Side-chain replacements in an antibody Fv modelled against a DUF2789 domain-containing protein

Target, a DUF2789 domain-containing protein from Gammaproteobacteria: MEFLTHDLAALFAQLGLANDELSLHRFIHEHRLDNQTLLPEAPFWNRAQADFLRDALWNDADWSEAIDELDVLLRRPD

Starting Fv, with heavy and light chains each numbered sequentially: VH: QVQLKQSGPGLVQPSQSLSITCTVSGFSLSEARIHWVRQSPGKGLEWLGVIFRSGFAYYNTPFTSRLSINKDNSKSQVFFKMNSLQSNDTAIYYCARDDGSSGIPFAYWGQGTLVTVSA VL: DILLTQSPVILSVSPGERVSFSCRASQSISDKLHWYQQRTNGSPRLLIKYATQSLSGIPSRFSGSGSGTDFTLSINSVESEDIADYYCQQTSQPPSTFGAGTKLELK

Folding the sequences together gives this model.
Amino acid sequence: MEFLTHDLAALFAQLGLANDELSLHRFIHEHRLDNQTLLPEAPFWNRAQADFLRDALWNDADWSEAIDELDVLLRRPD
Amino acid sequence: QVQLKQSGPGLVQPSQSLSITCTVSGFSLSEARIHWVRQSPGKGLEWLGVIFRSGFAYYNTPFTSRLSINKDNSKSQVFFKMNSLQSNDTAIYYCARDDGSSGIPFAYWGQGTLVTVSA
Amino acid sequence: DILLTQSPVILSVSPGERVSFSCRASQSISDKLHWYQQRTNGSPRLLIKYATQSLSGIPSRFSGSGSGTDFTLSINSVESEDIADYYCQQTSQPPSTFGAGTKLELK
């Protein structure tokens, strides 16, 4: 599969994570951001994942939509 | 065309709150991040925080206890509120948007709101 | 926080001269350095992004160079409309920070 867009599944693949629908939902269920933690600074990322997310969050327009979507999902109560 | 237009008070008394509204046009606020920056004689340009597309706001550490950024996507408005102002909070306050969807650097700026905190 | 040190504080030059503005970061920021111009009573205007990248609508006399910790903004032939303050900004790590600025004035 070639990723021609920068959606959430493509973001997970870039992070080296399983990116099928069930895996995405499981990850989001198992991980949570509090109101004061910036997404790349969450404790559940390894160093390489955190570095990628930090650069992409602040400096990569192609990933900003997927990163913002992940941010929303990880902060929702449930 | 992308525009950010600011409103808000010019003169504020010590310990009072500052409220500034940034009204945007030429783009959808639901698809952009809006940053706030102030400029003062003492500290120059200072990044204050950002509101993400989701409505999550992230603040520079010195301001976390007294700064609140919110928005209303349907009105194309971002609301900046800072409490407990002192004389060293005298500055020009700007809202700003990046040159695309990523947030930084800031290609589009509001006209600025001069805020003077009386001594 | 990453400190950006701009030098000199003031540049005084004659029209037509080449000038350079220096910005030094307290640690490597790769190419995540941006330059702004601010005229009197104006909002900041983005001139150069990511150290070297030109923007549409910015005169070609403006250029940027450098990476890591040492960055330079250059104007190859200063014009009277270039009288302004010039600031650098880093976006490598939050919080984003700015240099204190360099004032350009004409003799």

All structures and effects below are predictions from a model, and real binding may differ.

1. Heavy Y58R with light Q93P lowered predicted affinity sharply relative to the template (the best design so far, initially the starting Fv). Heavy Tyr58, in CDR-H2, had rested against target Leu38, whereas light Gln93 had no consistent contact. The variant could not be placed reliably on the target. A charge beside the leucine or a proline in CDR-L3 could each have been responsible.

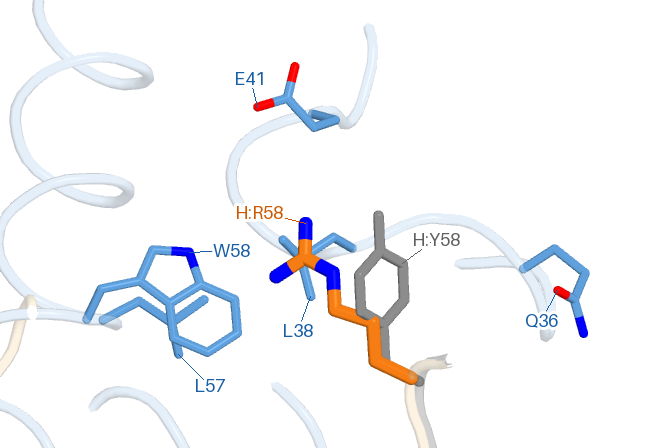
Heavy Y58R overlaid on the template pose near target Leu38, Leu57 and Trp58, with the old side chain gray, the new one orange and target residues blue. Only one of the repeated predictions is pictured each time, with dashes for its possible hydrogen bonds; some don't hold up in repeat predictions, and the text doesn't count them.

2. Heavy H35M and F56N together caused a large fall in predicted affinity. Heavy His35 had only grazed target Trp58, but heavy Phe56 had lain against target Asn35 and Arg75. No dependable pose was obtained. Losing the broad aromatic surface was a plausible cause, although the methionine may have contributed.

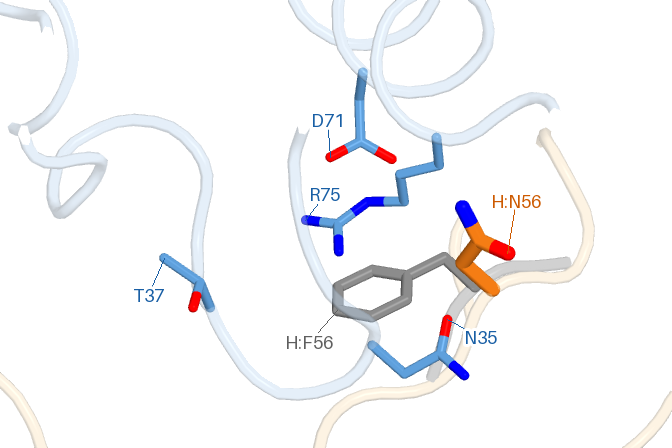
Heavy F56N overlaid on the template pose near target Asn35, Thr37 and Arg75.

3. With heavy R53P, light K32R and light T91G, predicted affinity fell steeply. Heavy Arg53 had contacted target Glu65 and formed a salt bridge with Asp68. Light Lys32 had packed against target Asn59, to which light Thr91 was hydrogen bonded. The variant's placement was uncertain, and altered loop conformations from proline or glycine were only a possible explanation.

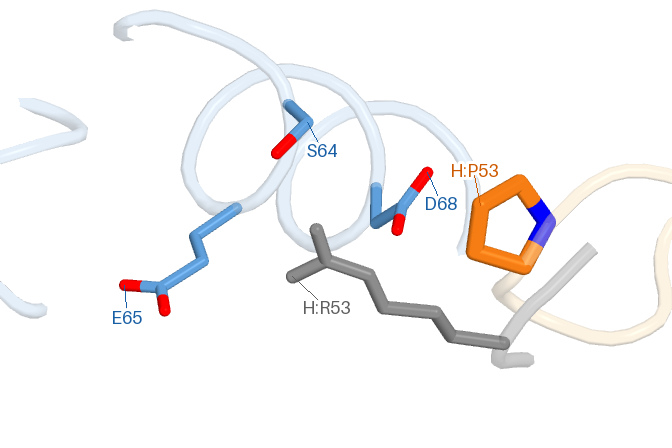
Heavy R53P with target Ser64, Glu65 and Asp68.

4. Combining heavy R33E with heavy Y58R greatly reduced predicted affinity. Heavy Arg33, in CDR-H1, had hydrogen bonded to the backbone of target Leu57 and paired with Asp68. Glutamate would be expected to repel that aspartate. However, no reliable complex emerged, and the accompanying loss of heavy Tyr58 beside target Leu38, shared with variant 1, prevented attribution to either change.

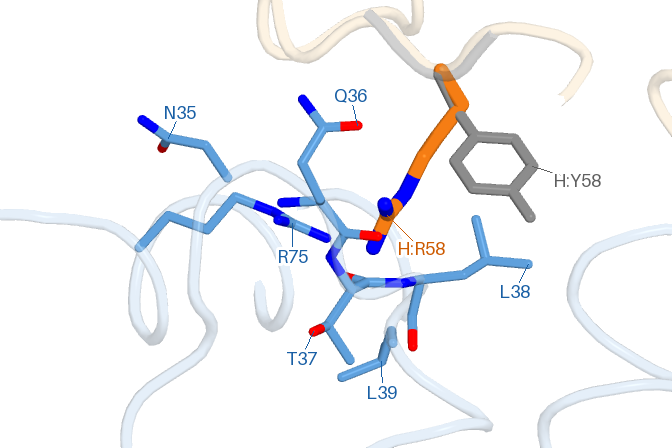
Heavy Y58R overlaid on the template pose near target Gln36, Thr37 and Leu38.

5. Heavy R53N with light T91Q left predicted affinity essentially unchanged, and the template was kept. Heavy Asn53 replaced the salt bridge to target Asp68 with a hydrogen bond and no longer reached Glu65. Light Gln91 retained the main-chain hydrogen bond to target Asn59 but not the side-chain one. Unless the replacements offset each other, a positive charge at heavy position 53 appeared dispensable.

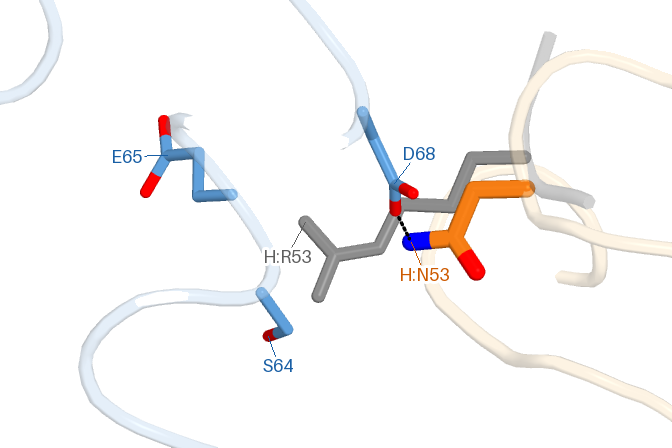
Heavy R53N with target Ser64, Glu65 and Asp68.

6. Predicted affinity dropped far below the template's with heavy R33W and light K32G. Tryptophan could not reproduce the salt bridge from heavy Arg33 to target Asp68, and glycine removed the light-chain side chain that lay against target Asn59. The model found no convincing pose. As in variant 4, the result suggested a need for the arginine without isolating it.

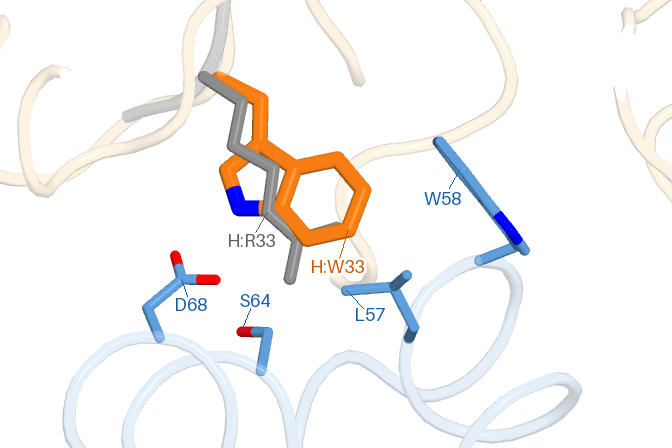
Heavy R33W overlaid on the template pose near target Leu57, Trp58 and Asp68.

7. Light T91S alone raised predicted affinity, and this variant became the template. Serine preserved the threonine's main-chain and side-chain hydrogen bonding to target Asn59, while elsewhere heavy Ser54 came into contact with target Asp71. Removing a methyl group from CDR-L3 while keeping the hydroxyl may have let the Fv settle more closely.

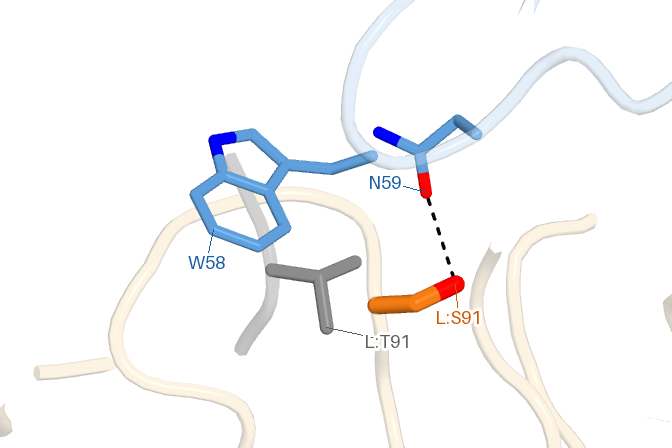
Light T91S with target Trp58 and Asn59.

8. Heavy H35P, R53L and S101N brought a rise in predicted affinity and were all carried forward. Heavy Pro35 lacked the histidine's marginal contact with target Trp58. Heavy Leu53 packed against target Asp68, as the arginine had in this template. Heavy Asn101, in CDR-H3, kept the serine's contact with target Ala61 and its main-chain hydrogen bond to Ser64. Light Lys32 gained a hydrogen bond to the backbone of target Asn59, while light Tyr50 and Ser91 lost their bonds to that residue. These contacts did not explain the gain.

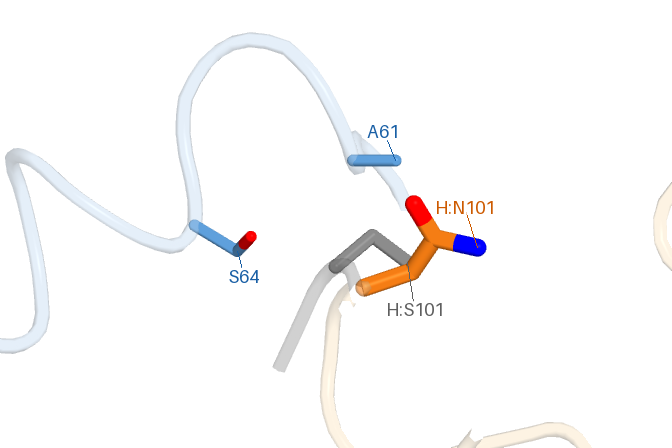
Heavy S101N with target Ala61 and Ser64.

9. Predicted affinity fell when heavy F56M, Y58D and G100A were introduced. Heavy Met56 covered the same target residues as the phenylalanine, Asn35 to Leu38 and Arg75, and heavy Ala100 added a main-chain hydrogen bond to target Ser64. Heavy Asp58 still touched target Leu38 but lost Trp58, and heavy Phe52 lost Leu38. Poorer coverage of this hydrophobic patch, now beside a carboxylate, may have outweighed the new bond.

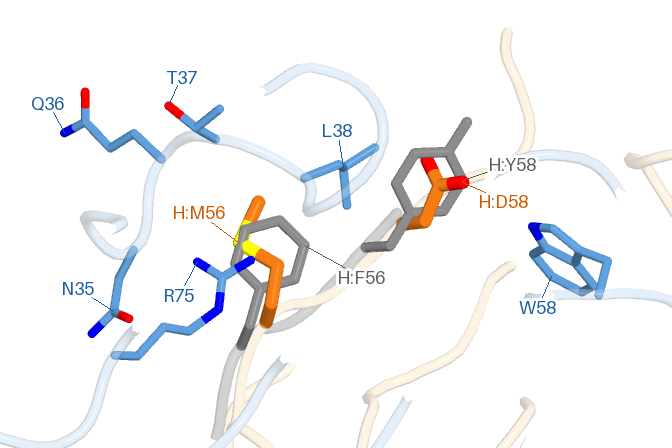
Heavy F56M and Y58D with target Asn35 to Leu38, Trp58 and Arg75.

10. A large fall in predicted affinity followed heavy F52L, Y58S and N101S. Heavy Phe52 had packed against target Leu38, Leu57 and Trp58, whereas the leucine merely brushed Asp71. Heavy Ser58 kept target Trp58 but lost Leu38, and heavy Ser101 had only faint contact with target Ala61 and Ser64. Since earlier templates had accommodated that serine, removal of the aromatic rings was the likelier cause.

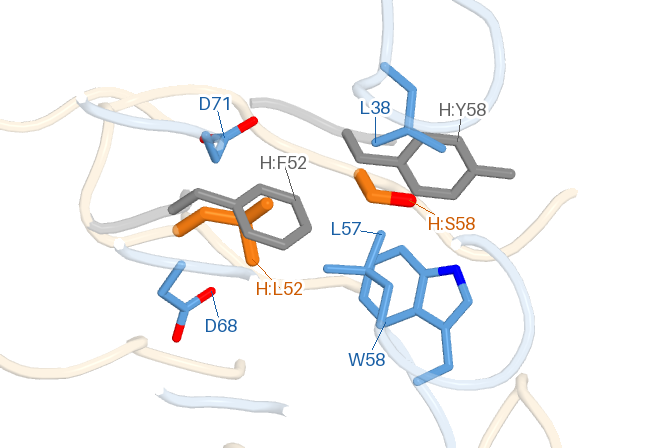
Heavy F52L and Y58S with target Leu38, Leu57, Trp58 and Asp71.

11. With heavy L53V and I104L, predicted affinity rose, and both entered the template. Heavy Val53 maintained the leucine's packing against target Asp68. Heavy Leu104 lightly touched target Trp58, where the isoleucine had made no consistent contact. A subtly better fit was possible, but such small contact changes did not establish which replacement helped.

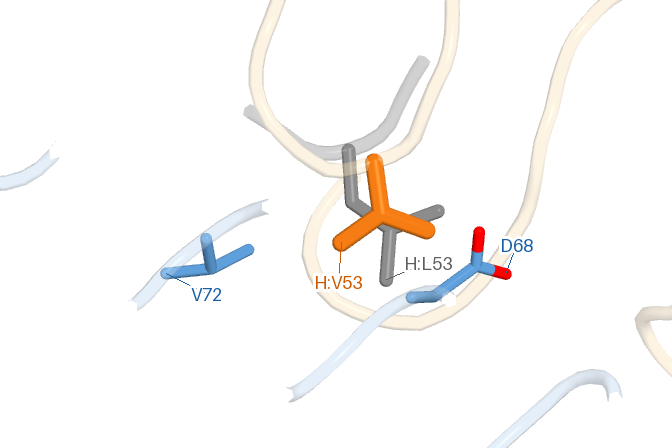
Heavy L53V with target Asp68 and Val72.

12. Heavy S54H, N101L and S102I lowered predicted affinity greatly. Heavy Ser54 had hydrogen bonded to target Asp71 and packed against Val72; histidine lost Asp71 and lay against Asp68 and Val72. Heavy Leu101 lost the asparagine's slight contact with target Ser64, while heavy Ile102 pressed against target Asn59 and Ala61, where serine had been peripheral. The pose shifted. Light Lys32 gained a salt bridge to target Asp55 and light Tyr50 a hydrogen bond to Asn59, but heavy Val50 and Phe52 left target Trp58, and heavy Val53 left Asp68. The bulkier side chains probably displaced CDR-H2.

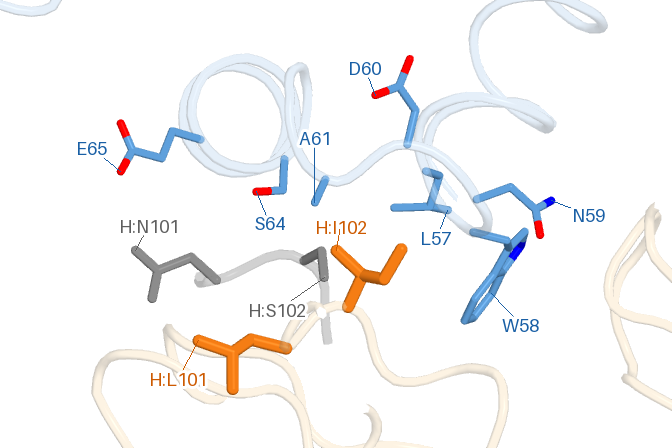
Heavy S102I and N101L with target Asn59, Ala61 and Ser64.

13. Heavy S54T, heavy S102T and light S92L reduced predicted affinity. Heavy Thr54 kept a hydroxyl yet lost the bond to target Asp71, and light Leu92 lost the serine's main-chain bond to target Asn59. Heavy Thr102 gained a hydrogen bond to the backbone of target Trp58 and packed along Trp58 to Ala61. Light Lys32 and Tyr50 made the same gains as in variant 12, but heavy Val53 lost target Asp68 and heavy Phe56 lost Asn35 and Gln36. The added contacts apparently did not compensate for these losses.

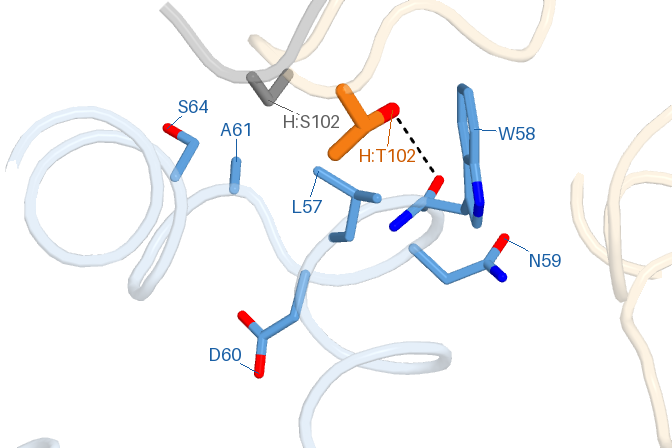
Heavy S102T with target Trp58, Asn59, Asp60 and Ala61.

14. The pair heavy S54G and Y58F produced a fall in predicted affinity. Each removed a hydroxyl. Heavy Gly54 lost target Asp71 and scarcely reached Val72, while heavy Phe58 retained target Leu38 but not Trp58. Heavy Trp47 also lost target Trp58, and heavy Phe56 lost Gln36 and Thr37, although heavy Arg33 gained packing against target Leu57 and light Tyr50 bonded to Asn59. Every replacement of heavy Ser54 had thus accompanied loss of the Asp71 bond and lower predicted affinity, though none was tested alone.

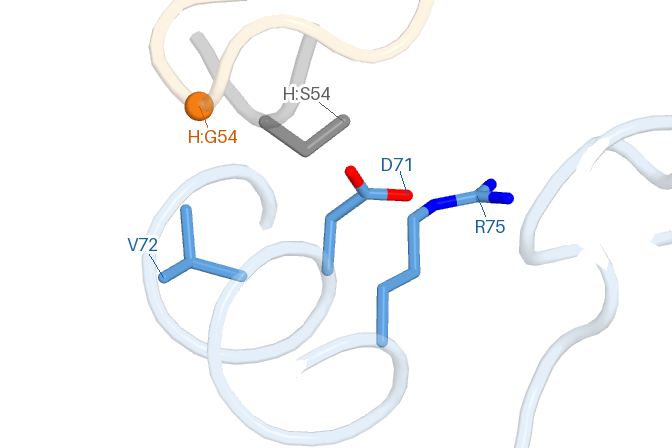
Heavy S54G with target Asp71, Val72 and Arg75.

15. Predicted affinity declined with heavy N101D, heavy S102D and light Y50D. The original residues had only marginal contacts around target Ala61 and Ser64. Both heavy-chain aspartates just grazed Ala61, and light Asp50 made no consistent contact. Since little packing was lost, repulsion from the target's nearby Asp60, Asp62 and Glu65 was a reasonable inference.

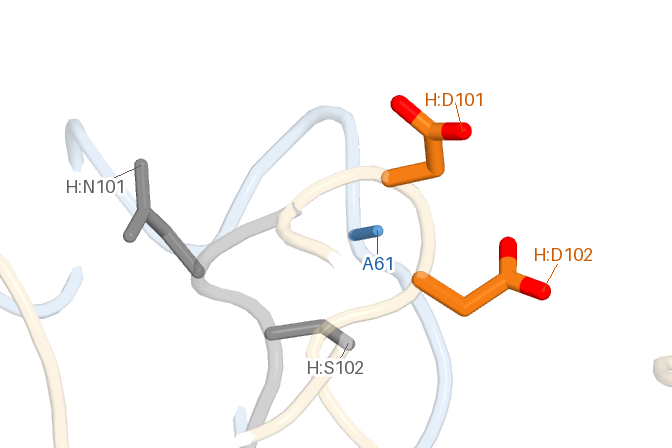
Heavy N101D and S102D near target Ala61, with the template overlaid on the variant's pose.

Variant 11 was the best design overall, with a confidently modelled interface and a predicted affinity far above that of the starting Fv. It carried heavy H35P, R53V, S101N and I104L, and light T91S.

Final Fv: VH: QVQLKQSGPGLVQPSQSLSITCTVSGFSLSEARIPWVRQSPGKGLEWLGVIFVSGFAYYNTPFTSRLSINKDNSKSQVFFKMNSLQSNDTAIYYCARDDGNSGLPFAYWGQGTLVTVSA VL: DILLTQSPVILSVSPGERVSFSCRASQSISDKLHWYQQRTNGSPRLLIKYATQSLSGIPSRFSGSGSGTDFTLSINSVESEDIADYYCQQSSQPPSTFGAGTKLELK

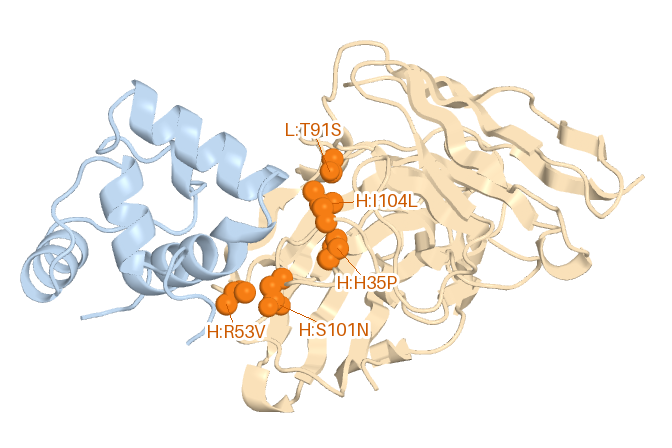
The final complex, with the target pale blue, the Fv pale orange and side chains differing from the start shown as orange spheres.

The predictions favored a hydrophobic, largely aromatic surface over target Leu38, Leu57 and Trp58. Heavy Phe52 and Tyr58 supplied it, with heavy Trp47, heavy Val50 and light Pro94 also meeting Trp58, while heavy Phe56 covered the target's Asn35 to Leu38 loop and Arg75. Along the acidic helix, they favored heavy Arg33 paired with target Asp68, a compact uncharged residue at heavy position 53, and the small hydroxyl side chain of heavy Ser54 at target Asp71. Target Asn59 was met by light Lys32 and the main chain of light Ser92, with serine preferred to threonine at light position 91, the only replacement tested alone. The combined variants argued against shrinking or charging the CDR-H2 aromatics, replacing heavy Arg33 or Ser54, and placing bulky or acidic side chains at heavy positions 101 and 102. Extra contacts elsewhere did not raise predicted affinity when CDR-H2 packing was lost.